# Nanobody Mutants Against a META Domain-Containing Protein

The target was a META domain-containing protein from Micrococcales.

Target sequence: MHRRRSLLVIPATLSIGLASCASPAEPDWDTAQAQADAFIETAATSESSLGAGTWRATQSEEVPFDGVTLSYPAEARIEGISVACFGGGEASFGAMVRAESSWSGIDPFTLTCDSQPRTVPLAAPLEQISAIRLSGGVEDSAGAVIAAAVTGATE

Starting nanobody, numbered sequentially: EVQVVESGGGLVQPGGSLRLSCAASGFTSSGGIQIVGWYRQAPGNQHERVAIILSSDATIYPDSVKGRFTISRDNAKNTGYLQMNSLKSEDTAVYYCATLVKPNDGPYAFYWGQGTQVTVSS

The predicted pose of the binder on its target:
């Protein structure tokens, strides 16, 4: 006759994991900003730099989109745009350029906020540019820091 | 809105000197100007950077101007300077200033001026 020990059935305590009702965790803003600042300061040392900037992208309904505008009074030929995002999550990046008194958009670009530089695809150099608006936002995270750098030549 | 204005250009004899100024305004900043760069463009050429001063105060010059040009800044005045000595005819160009500025309320960004003409001619 087999002696079967009854397995101790430990009642599973129904642990309802407390979902935090707090806002999504913010990035480490000081670290993300320092990385973004270093990105644009390094980009500024390039001889072909046409400028750069950083901005904080947050989920703000009153300011739905943040960015920076660079102006070229002598006009510019833009040959490249490099962008990086810091602080985790995902962001969107967009740009508008002004040529011949008209603004036009370049294709939107999705970023992973992993500190890795990305090149924005351009079909051809952008000619006779008097201004560029670099902008970006977040939808599913508390925020990120976005940095962008523009390369090319003036006149 | 941040504005950058160059001044101090003009006509000068070979071997002469000029001092360019680059005034940044239209913002408040506790940190002032972080980087100043000077660039030049002669007709038919791409632009060339002739000096940059970094946030660390380190300076960089190409060989074409090294020893003749000196960049500096005065953050109390939000102004960058380019001292140009021993000028040569090949220094003739429009000179542009760009500044990296961190406003108290606004984006950390590079801002360009409109340029100032330098002509070196006998």
């Amino acid at each position: 006759m087999h002696r079967r020990r009854s397995l101790l059935v430990i009642p599973a305590t129904l642990s309802i994991g407390l979902a935090s009702c707090a806002s999504p965790a913010e990035p480490d803003w000081d670290t993300a900003q320092a990385q973004a600042d270093a990105f644009i300061e390094t980009a500024a040392t390039s001889e072909s730099s046409l400028g750069a900037g950083t901005w904080r992208a947050t989920q703000s309904e009153e300011v739905p989109f943040d960015g920076v505008t660079l102006s070229y009074p002598a006009e510019a030929r833009i040959e490249g745009i490099s962008v990086a995002c810091f602080g985790g999550g995902e962001a969107s990046f967009g740009a508008m350029v002004r040529a011949e008194s008209s603004w036009s958009g370049i294709d939107p670009f999705t970023l992973t906020c992993d500190s890795q530089p990305r090149t924005v695809p351009l079909a051809a150099p952008l000619e006779q540019i008097s201004a560029i608006r670099l902008s970006g936002g977040v939808e599913d995270s508390a925020g990120a820091v976005i940095a962008a750098a523009v390369t090319g030549a003036t006149e | 809105e941040v504005q950058v204005v160059e001044s101090g250009g003009g006509l000068v004899q070979p071997g002469g000197s000029l001092r360019l100024s680059c005034a940044a305004s239209g913002f408040t900043s506790s940190g002032g100007i972080q980087i100043v760069g000077w660039y030049r463009q002669a007709p038919g050429n791409q632009h060339e950077r002739v000096a940059i001063i970094l946030s660390s105060d380190a300076t960089i010059y190409p060989d074409s101007v090294k020893g003749r040009f000196t960049i500096s800044r005065d953050n109390a005045k939000n102004t960058g300077y380019l001292q140009m000595n021993s000028l040569k005819s090949e220094d003739t160009a429009v000179y542009y200033c760009a500044t990296l500025v961190k406003p108290n309320d606004g984006p950390y960004a590079f801002y360009w001026g409109q340029g100032t003409q330098v002509t070196v001619s006998s």

All structures and binding outcomes here were computed predictions rather than measurements.

## Tyr108Arg

Tyr108Arg, in the binder's CDR3, was predicted to boost binding greatly. The tyrosine had rested against Asp37 and Ile40 of a target helix and hydrogen-bonded to its Glu41. Arginine instead formed a salt bridge with Asp37 and lay along target Gln33 and Thr54, keeping the backbone hydrogen bond to Thr54. Binder Arg49 also gained a hydrogen bond to the target backbone at Ala44. A positive charge probably suited this acidic helix. The mutant became the template, the best design so far and the basis for the next comparison.

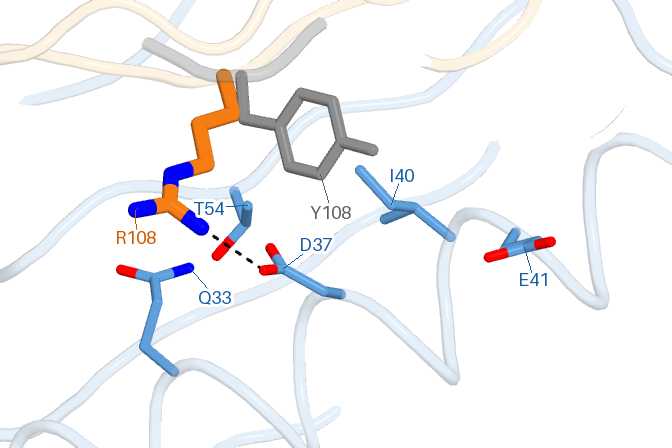
Tyr108Arg with target Gln33, Asp37, Ile40, Glu41 and Thr54, showing the old side chain in gray, the new one in orange and target residues in blue. Throughout, dashed lines are the polar contacts of just the one model drawn; some don't hold up in repeat predictions, and the text doesn't count them.

## Gly106Arg

Predicted binding diminished sharply with the CDR3 mutation Gly106Arg. Neither residue made lasting contact with the target, and binder Arg49 lost a hydrogen bond to the backbone of target Ser46. In this setting the loop may have given up glycine's flexibility for nothing in return. The template was kept.

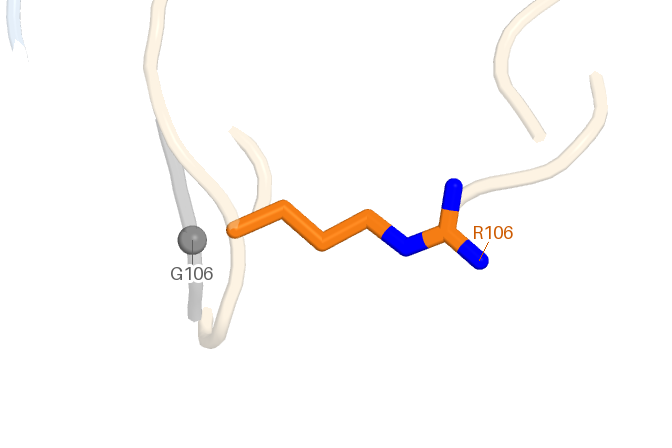
Gly106Arg, with no target residue near enough to draw.

## Pro107Val, Arg108Gln and Ala109Trp

Together, Pro107Val, Arg108Gln and Ala109Trp were predicted to diminish binding severely. In the template's CDR3, Pro107 had touched target Trp55 and Val68, Arg108 had paired with target Asp37, and Ala109 had sat against Val68. The mutant could not be placed reliably on the target and was dropped. Lost charge, a looser backbone or tryptophan's bulk could each have contributed.

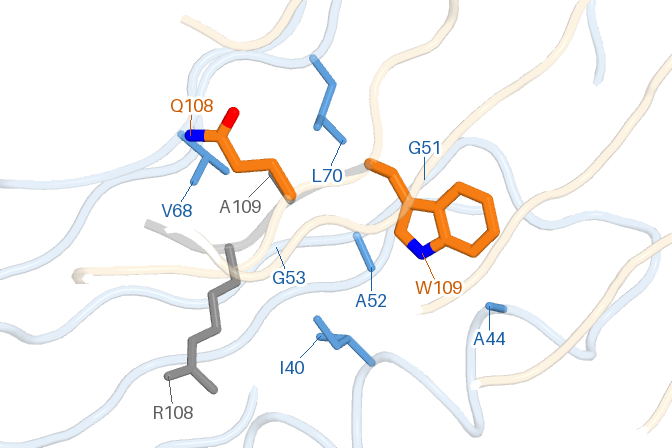
Arg108Gln and Ala109Trp laid onto the template's pose, with target residues including Ile40, Ala52, Val68 and Leu70.

## Ser55Arg, Asp57Gly and Ala109Asp

The mutant carrying Ser55Arg, Asp57Gly and Ala109Asp showed greatly diminished binding in the prediction. In CDR2, Ser55 had hydrogen-bonded to target Glu41 through both backbone and side chain, while Asp57 had no regular partner. Position 109 now carried a charge where alanine had met the target's nonpolar Val68, a plausible penalty. With no dependable complex to inspect, the cause remained open, and the template stood.

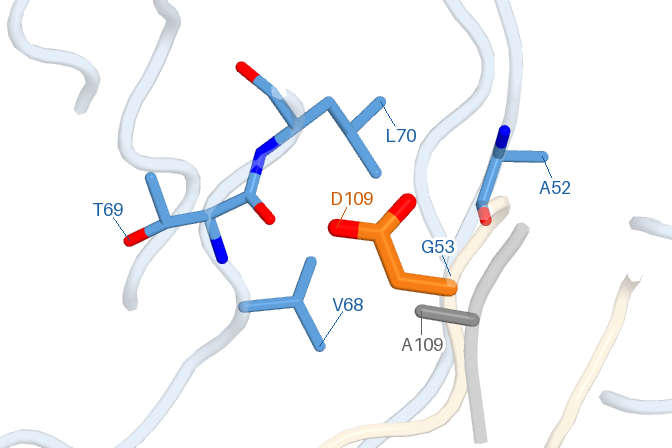
Ala109Asp superimposed on the template's pose, beside target Ala52, Gly53, Val68, Thr69 and Leu70.

## Ser55Tyr

Ser55Tyr was predicted to diminish binding. Where the CDR2 serine had hydrogen-bonded to target Glu41, tyrosine only grazed it. Binder Arg49 also lost its bonds to the backbone of target Ala44 and Ser46. A short side chain apparently suited the approach to the glutamate better than a hydroxyl held out on a ring, and serine stayed.

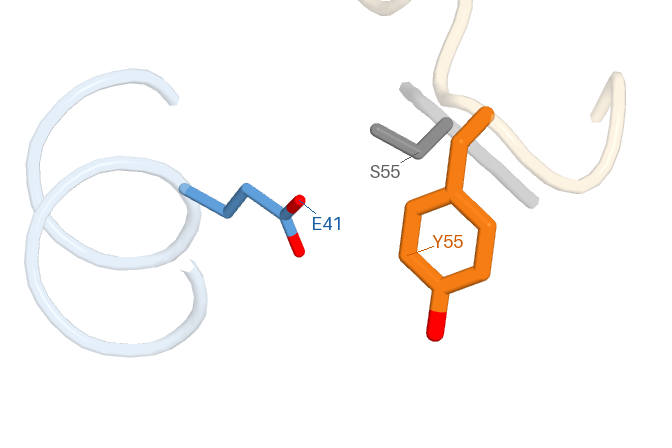
Ser55Tyr next to target Glu41.

## Arg108Glu

Reversing a CDR3 charge with Arg108Glu was predicted to diminish binding drastically. Arginine had formed the salt bridge to target Asp37, whereas the glutamate mutant had no trustworthy placement. Repulsion from the acidic helix was a likely reason, consistent with the order seen among single changes here: positive arginine ahead of both neutral tyrosine and negative glutamate. Arg108 was retained.

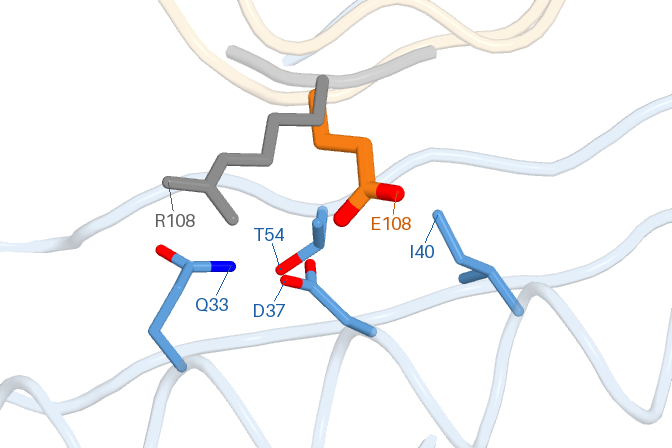
Arg108Glu laid onto the template's pose, with target Gln33, Asp37, Ile40 and Thr54.

## Ile35Phe

In CDR1, Ile35Phe diminished predicted binding. Isoleucine had leaned on target Glu41, and phenylalanine reached Ala44 as well. Binder Tyr39 and Ile52 also gained contacts with that helix. However, binder His47 lost its packing against target Ala153 and its hydrogen bonds to Thr154. The larger ring may have favored the helix at the expense of the target's C-terminal tail, so added contacts did not amount to a net gain. The template kept Ile35.

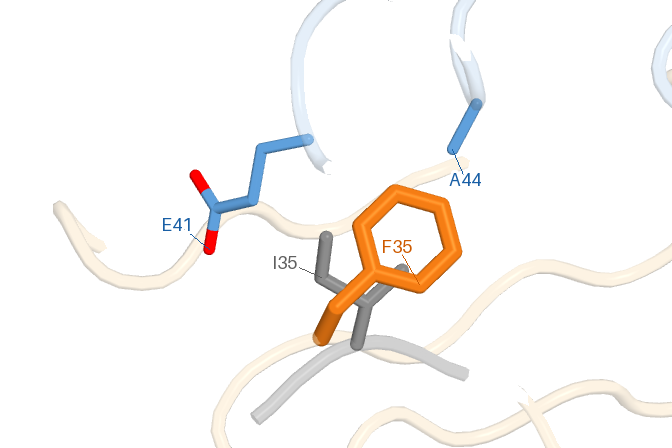
Ile35Phe with target Glu41 and Ala44.

## Ile35Val, Ser55Glu and Pro107Gln

Combining Ile35Val, Ser55Glu and Pro107Gln, one in each CDR, was predicted to diminish binding steeply. Binder Ile35 and Ser55 had both contacted target Glu41, and Pro107 had met target Trp55 and Val68. No convincing complex emerged, and the mutant was set aside. Placing a glutamate beside Glu41 was a reasonable suspect, but that mutation was never tested alone.

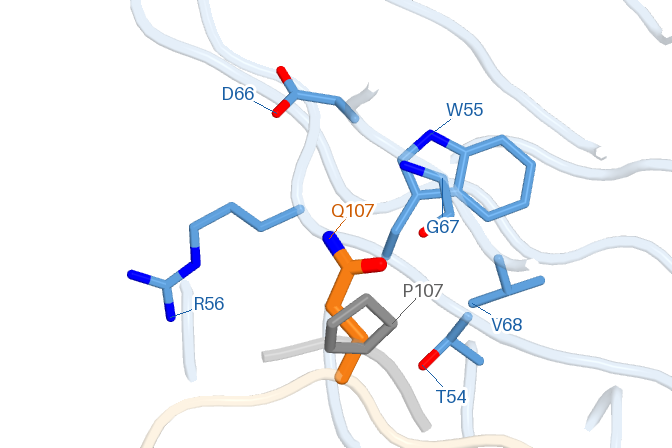
Pro107Gln with target Thr54, Trp55, Arg56, Asp66, Gly67 and Val68.

## Ala58Ser

The CDR2 mutation Ala58Ser was predicted to boost binding. Serine added a hydroxyl group, but neither residue touched the target consistently, so the contacts did not explain the gain. This mutant, with both Ser58 and Arg108, became the template.

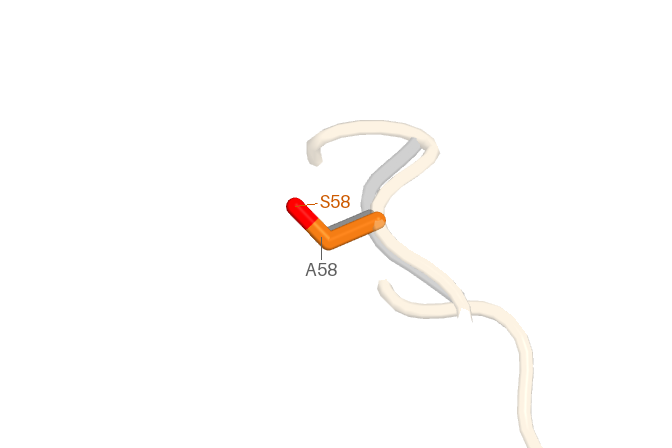
Ala58Ser, with no target residue within drawing distance.

## Leu54Phe, Leu100Pro and Asp105Asn

Modelled binding was heavily diminished by Leu54Phe, Leu100Pro and Asp105Asn. Leu54 in CDR2 had covered target Thr45, Leu100 in CDR3 had met target Ile40, and binder Asp105 had no stable partner. The mutant's position on the target was uncertain. Proline, which lacks a backbone NH, might have distorted the base of CDR3, although its effect could not be separated from the others. None was carried forward.

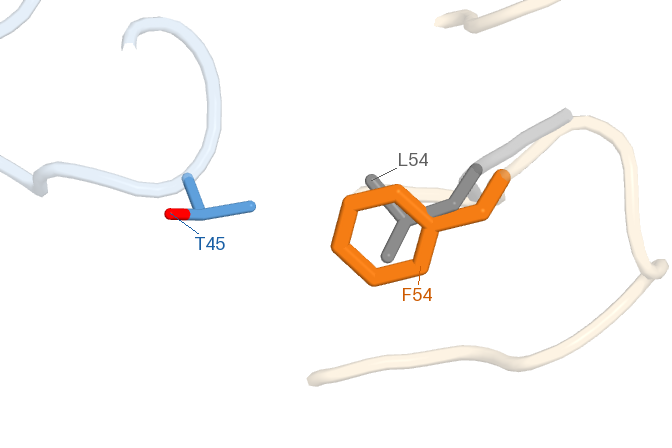
Leu54Phe overlaid on the template's pose, near target Thr45.

## Gly106Arg on the Ser58 template

With Ser58 present, Gly106Arg was again predicted to diminish binding sharply. Unlike glycine, which had no persistent contact, arginine reached Phe65 in a target loop. Meanwhile the backbone of binder His47 lost its hydrogen bond to target Thr154. The new contact apparently did not repay the mutation's cost, and the template was unchanged.

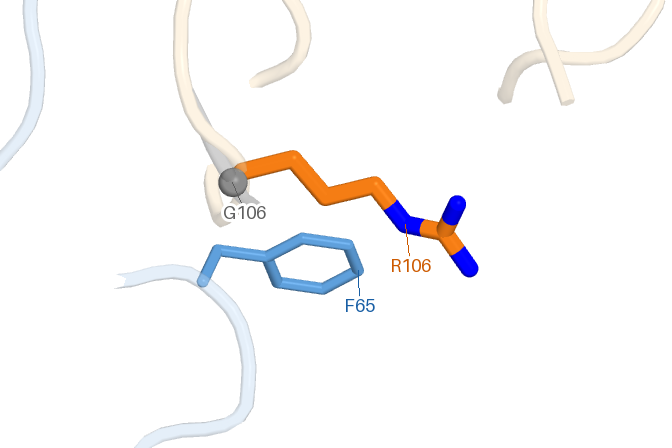
Gly106Arg beside target Phe65.

## Phe110Leu

A boost in binding was predicted for Phe110Leu in CDR3. Leucine preserved the packing against target Ala44 and Gly51 and the backbone hydrogen bond with Ala52, though it no longer pressed against Ala52. Binder Arg49 exchanged its bond to target Ala44 for a salt bridge with Glu47, while binder Ile52 and Ala109 lost touch with target Ala44 and Val68, respectively. This nonpolar patch seemed to accept either hydrophobic side chain, and the new salt bridge may have tipped the balance. Leu110 entered the template.

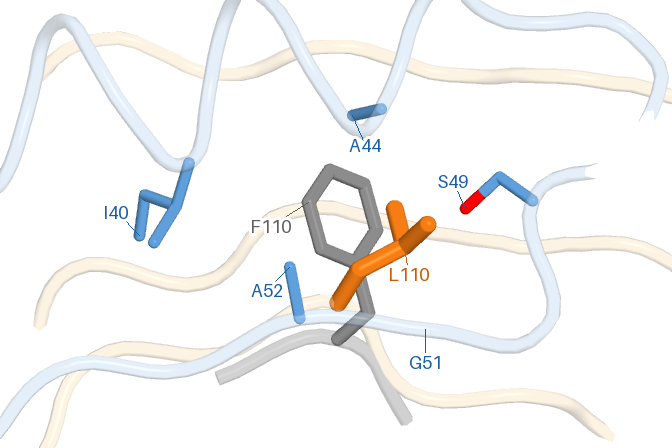
Phe110Leu with target Ile40, Ala44, Ser49, Gly51 and Ala52.

## Leu100Arg, Pro107Met and Tyr111Phe

The CDR3 mutations Leu100Arg, Pro107Met and Tyr111Phe were jointly predicted to diminish binding greatly. Leu100 had lain against target Ile40 and Glu41, and Pro107 against Trp55 and Val68, while Tyr111 had only brushed target Thr69 and Leu70. The prediction gave no reliable arrangement for the mutant. Burying a charge beside Ile40 could have been costly, but no single mutation could be blamed. The template stayed.

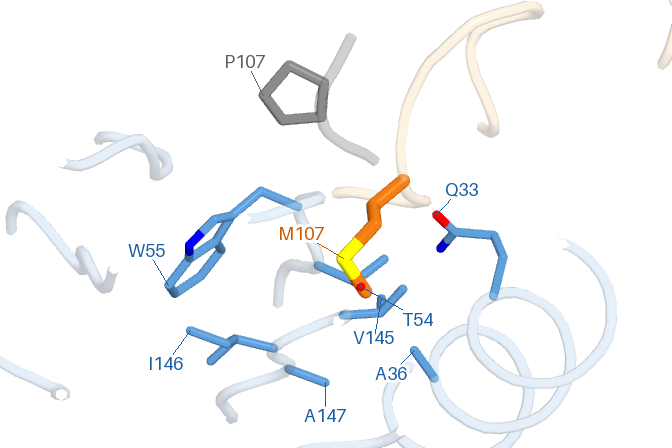
Pro107Met laid onto the template's pose, with target residues including Gln33, Thr54, Trp55 and Ile146.

## Gly106Arg, Pro107Gln and Leu110Phe

Made together in CDR3, Gly106Arg, Pro107Gln and Leu110Phe were predicted to boost binding. Where glycine had lacked a partner, Arg106 formed a backbone-to-backbone hydrogen bond with target Arg56 and lay against Arg56 and Val63. Gln107 gave up proline's contact with target Trp55, kept Val68 and hydrogen-bonded to the backbone of Gly67. The restored Phe110 regained its packing against target Ala52.

Elsewhere, binder Arg49 traded its salt bridge with target Glu47 for bonds to the backbone of Ala44 and Ser46, and binder Ile52 returned to Ala44. Binder Leu100 and Lys102 lost their packing against target Glu41 and Asp37, respectively.

Gly106Arg alone had twice diminished predicted binding, and leucine had earlier outperformed Phe110, so context evidently mattered. Replacing the adjacent proline perhaps let Arg106 align with the target strand, although no mutant isolated that effect. All three mutations entered the template.

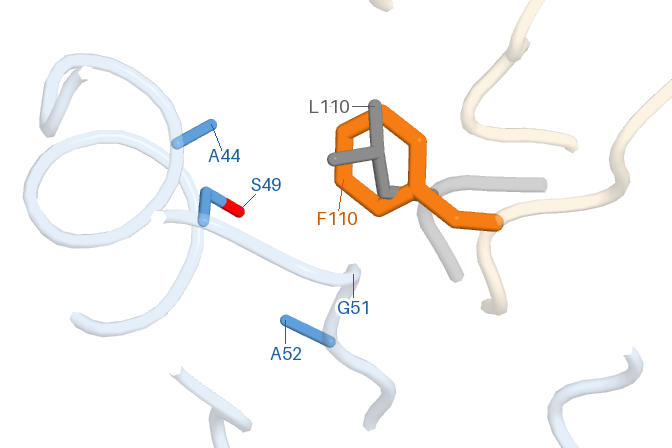
Leu110Phe with target Ala44, Ser49, Gly51 and Ala52.

## Gln34Pro

Gln34Pro, in CDR1, was predicted to leave binding essentially unchanged. Neither residue engaged the target steadily, and a hydrogen bond gained between binder Ser55 and target Glu41 brought no clear benefit. The template kept Gln34.

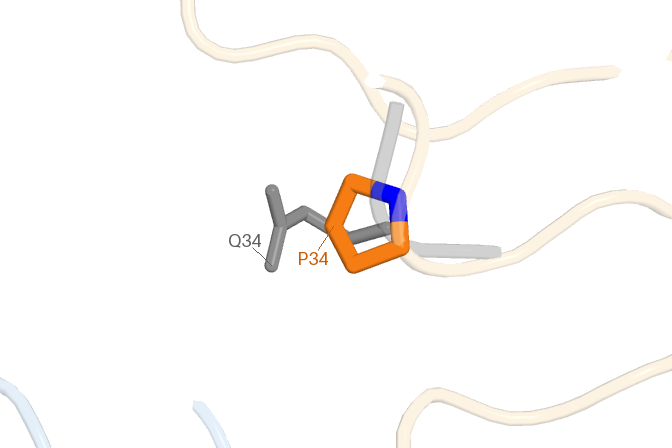
Gln34Pro, with no target residue close enough to show.

## The best design

The best design carried Ala58Ser, Gly106Arg, Pro107Gln and Tyr108Arg, which together were predicted to boost binding greatly over the start. Its interface was modelled with confidence.

Final sequence: EVQVVESGGGLVQPGGSLRLSCAASGFTSSGGIQIVGWYRQAPGNQHERVAIILSSDSTIYPDSVKGRFTISRDNAKNTGYLQMNSLKSEDTAVYYCATLVKPNDRQRAFYWGQGTQVTVSS

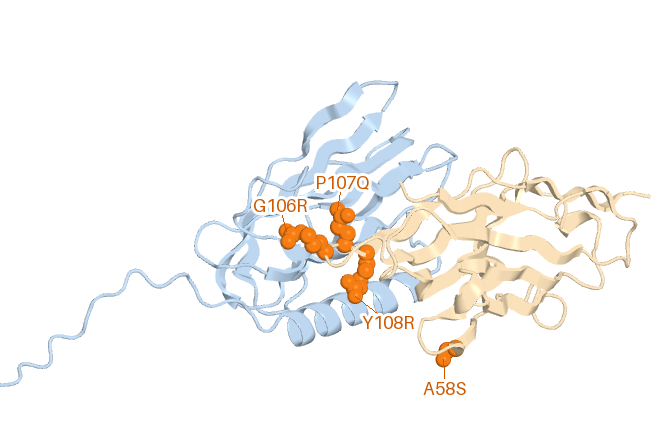
The whole final complex, with the target in pale blue, the binder in pale orange and the side chains that differ from the start as orange spheres.

## What the target wanted from a binder

The predictions favored a CDR3 whose backbone paired with the target strand at Ala52, Thr54 and Arg56. Along it, they preferred a positive arginine at binder position 108, facing target Asp37, and a hydrophobic leucine or phenylalanine at 110, over target Ala44 and Gly51. Binder Arg106 was favored only in the combination that included Gln107.

Against the target helix, the preferred designs kept aliphatic side chains at binder positions 35, 54 and 100, and a small serine at 55 beside target Glu41. Binder Ser58 helped for no visible reason. The framework also took part: Arg49 bonded to the target backbone from Ala44 to Ser46, Gln41 and His47 held target Thr154, and Trp112 covered target Tyr72 and Pro73.

The predictions disfavored a negative charge at binder position 108, the aromatic replacements at 35 and 55, and Arg106 on its own. Proline or arginine at 100, charged residues at 55, and tryptophan or aspartate at 109 also appeared worth avoiding, though each was seen only alongside other mutations.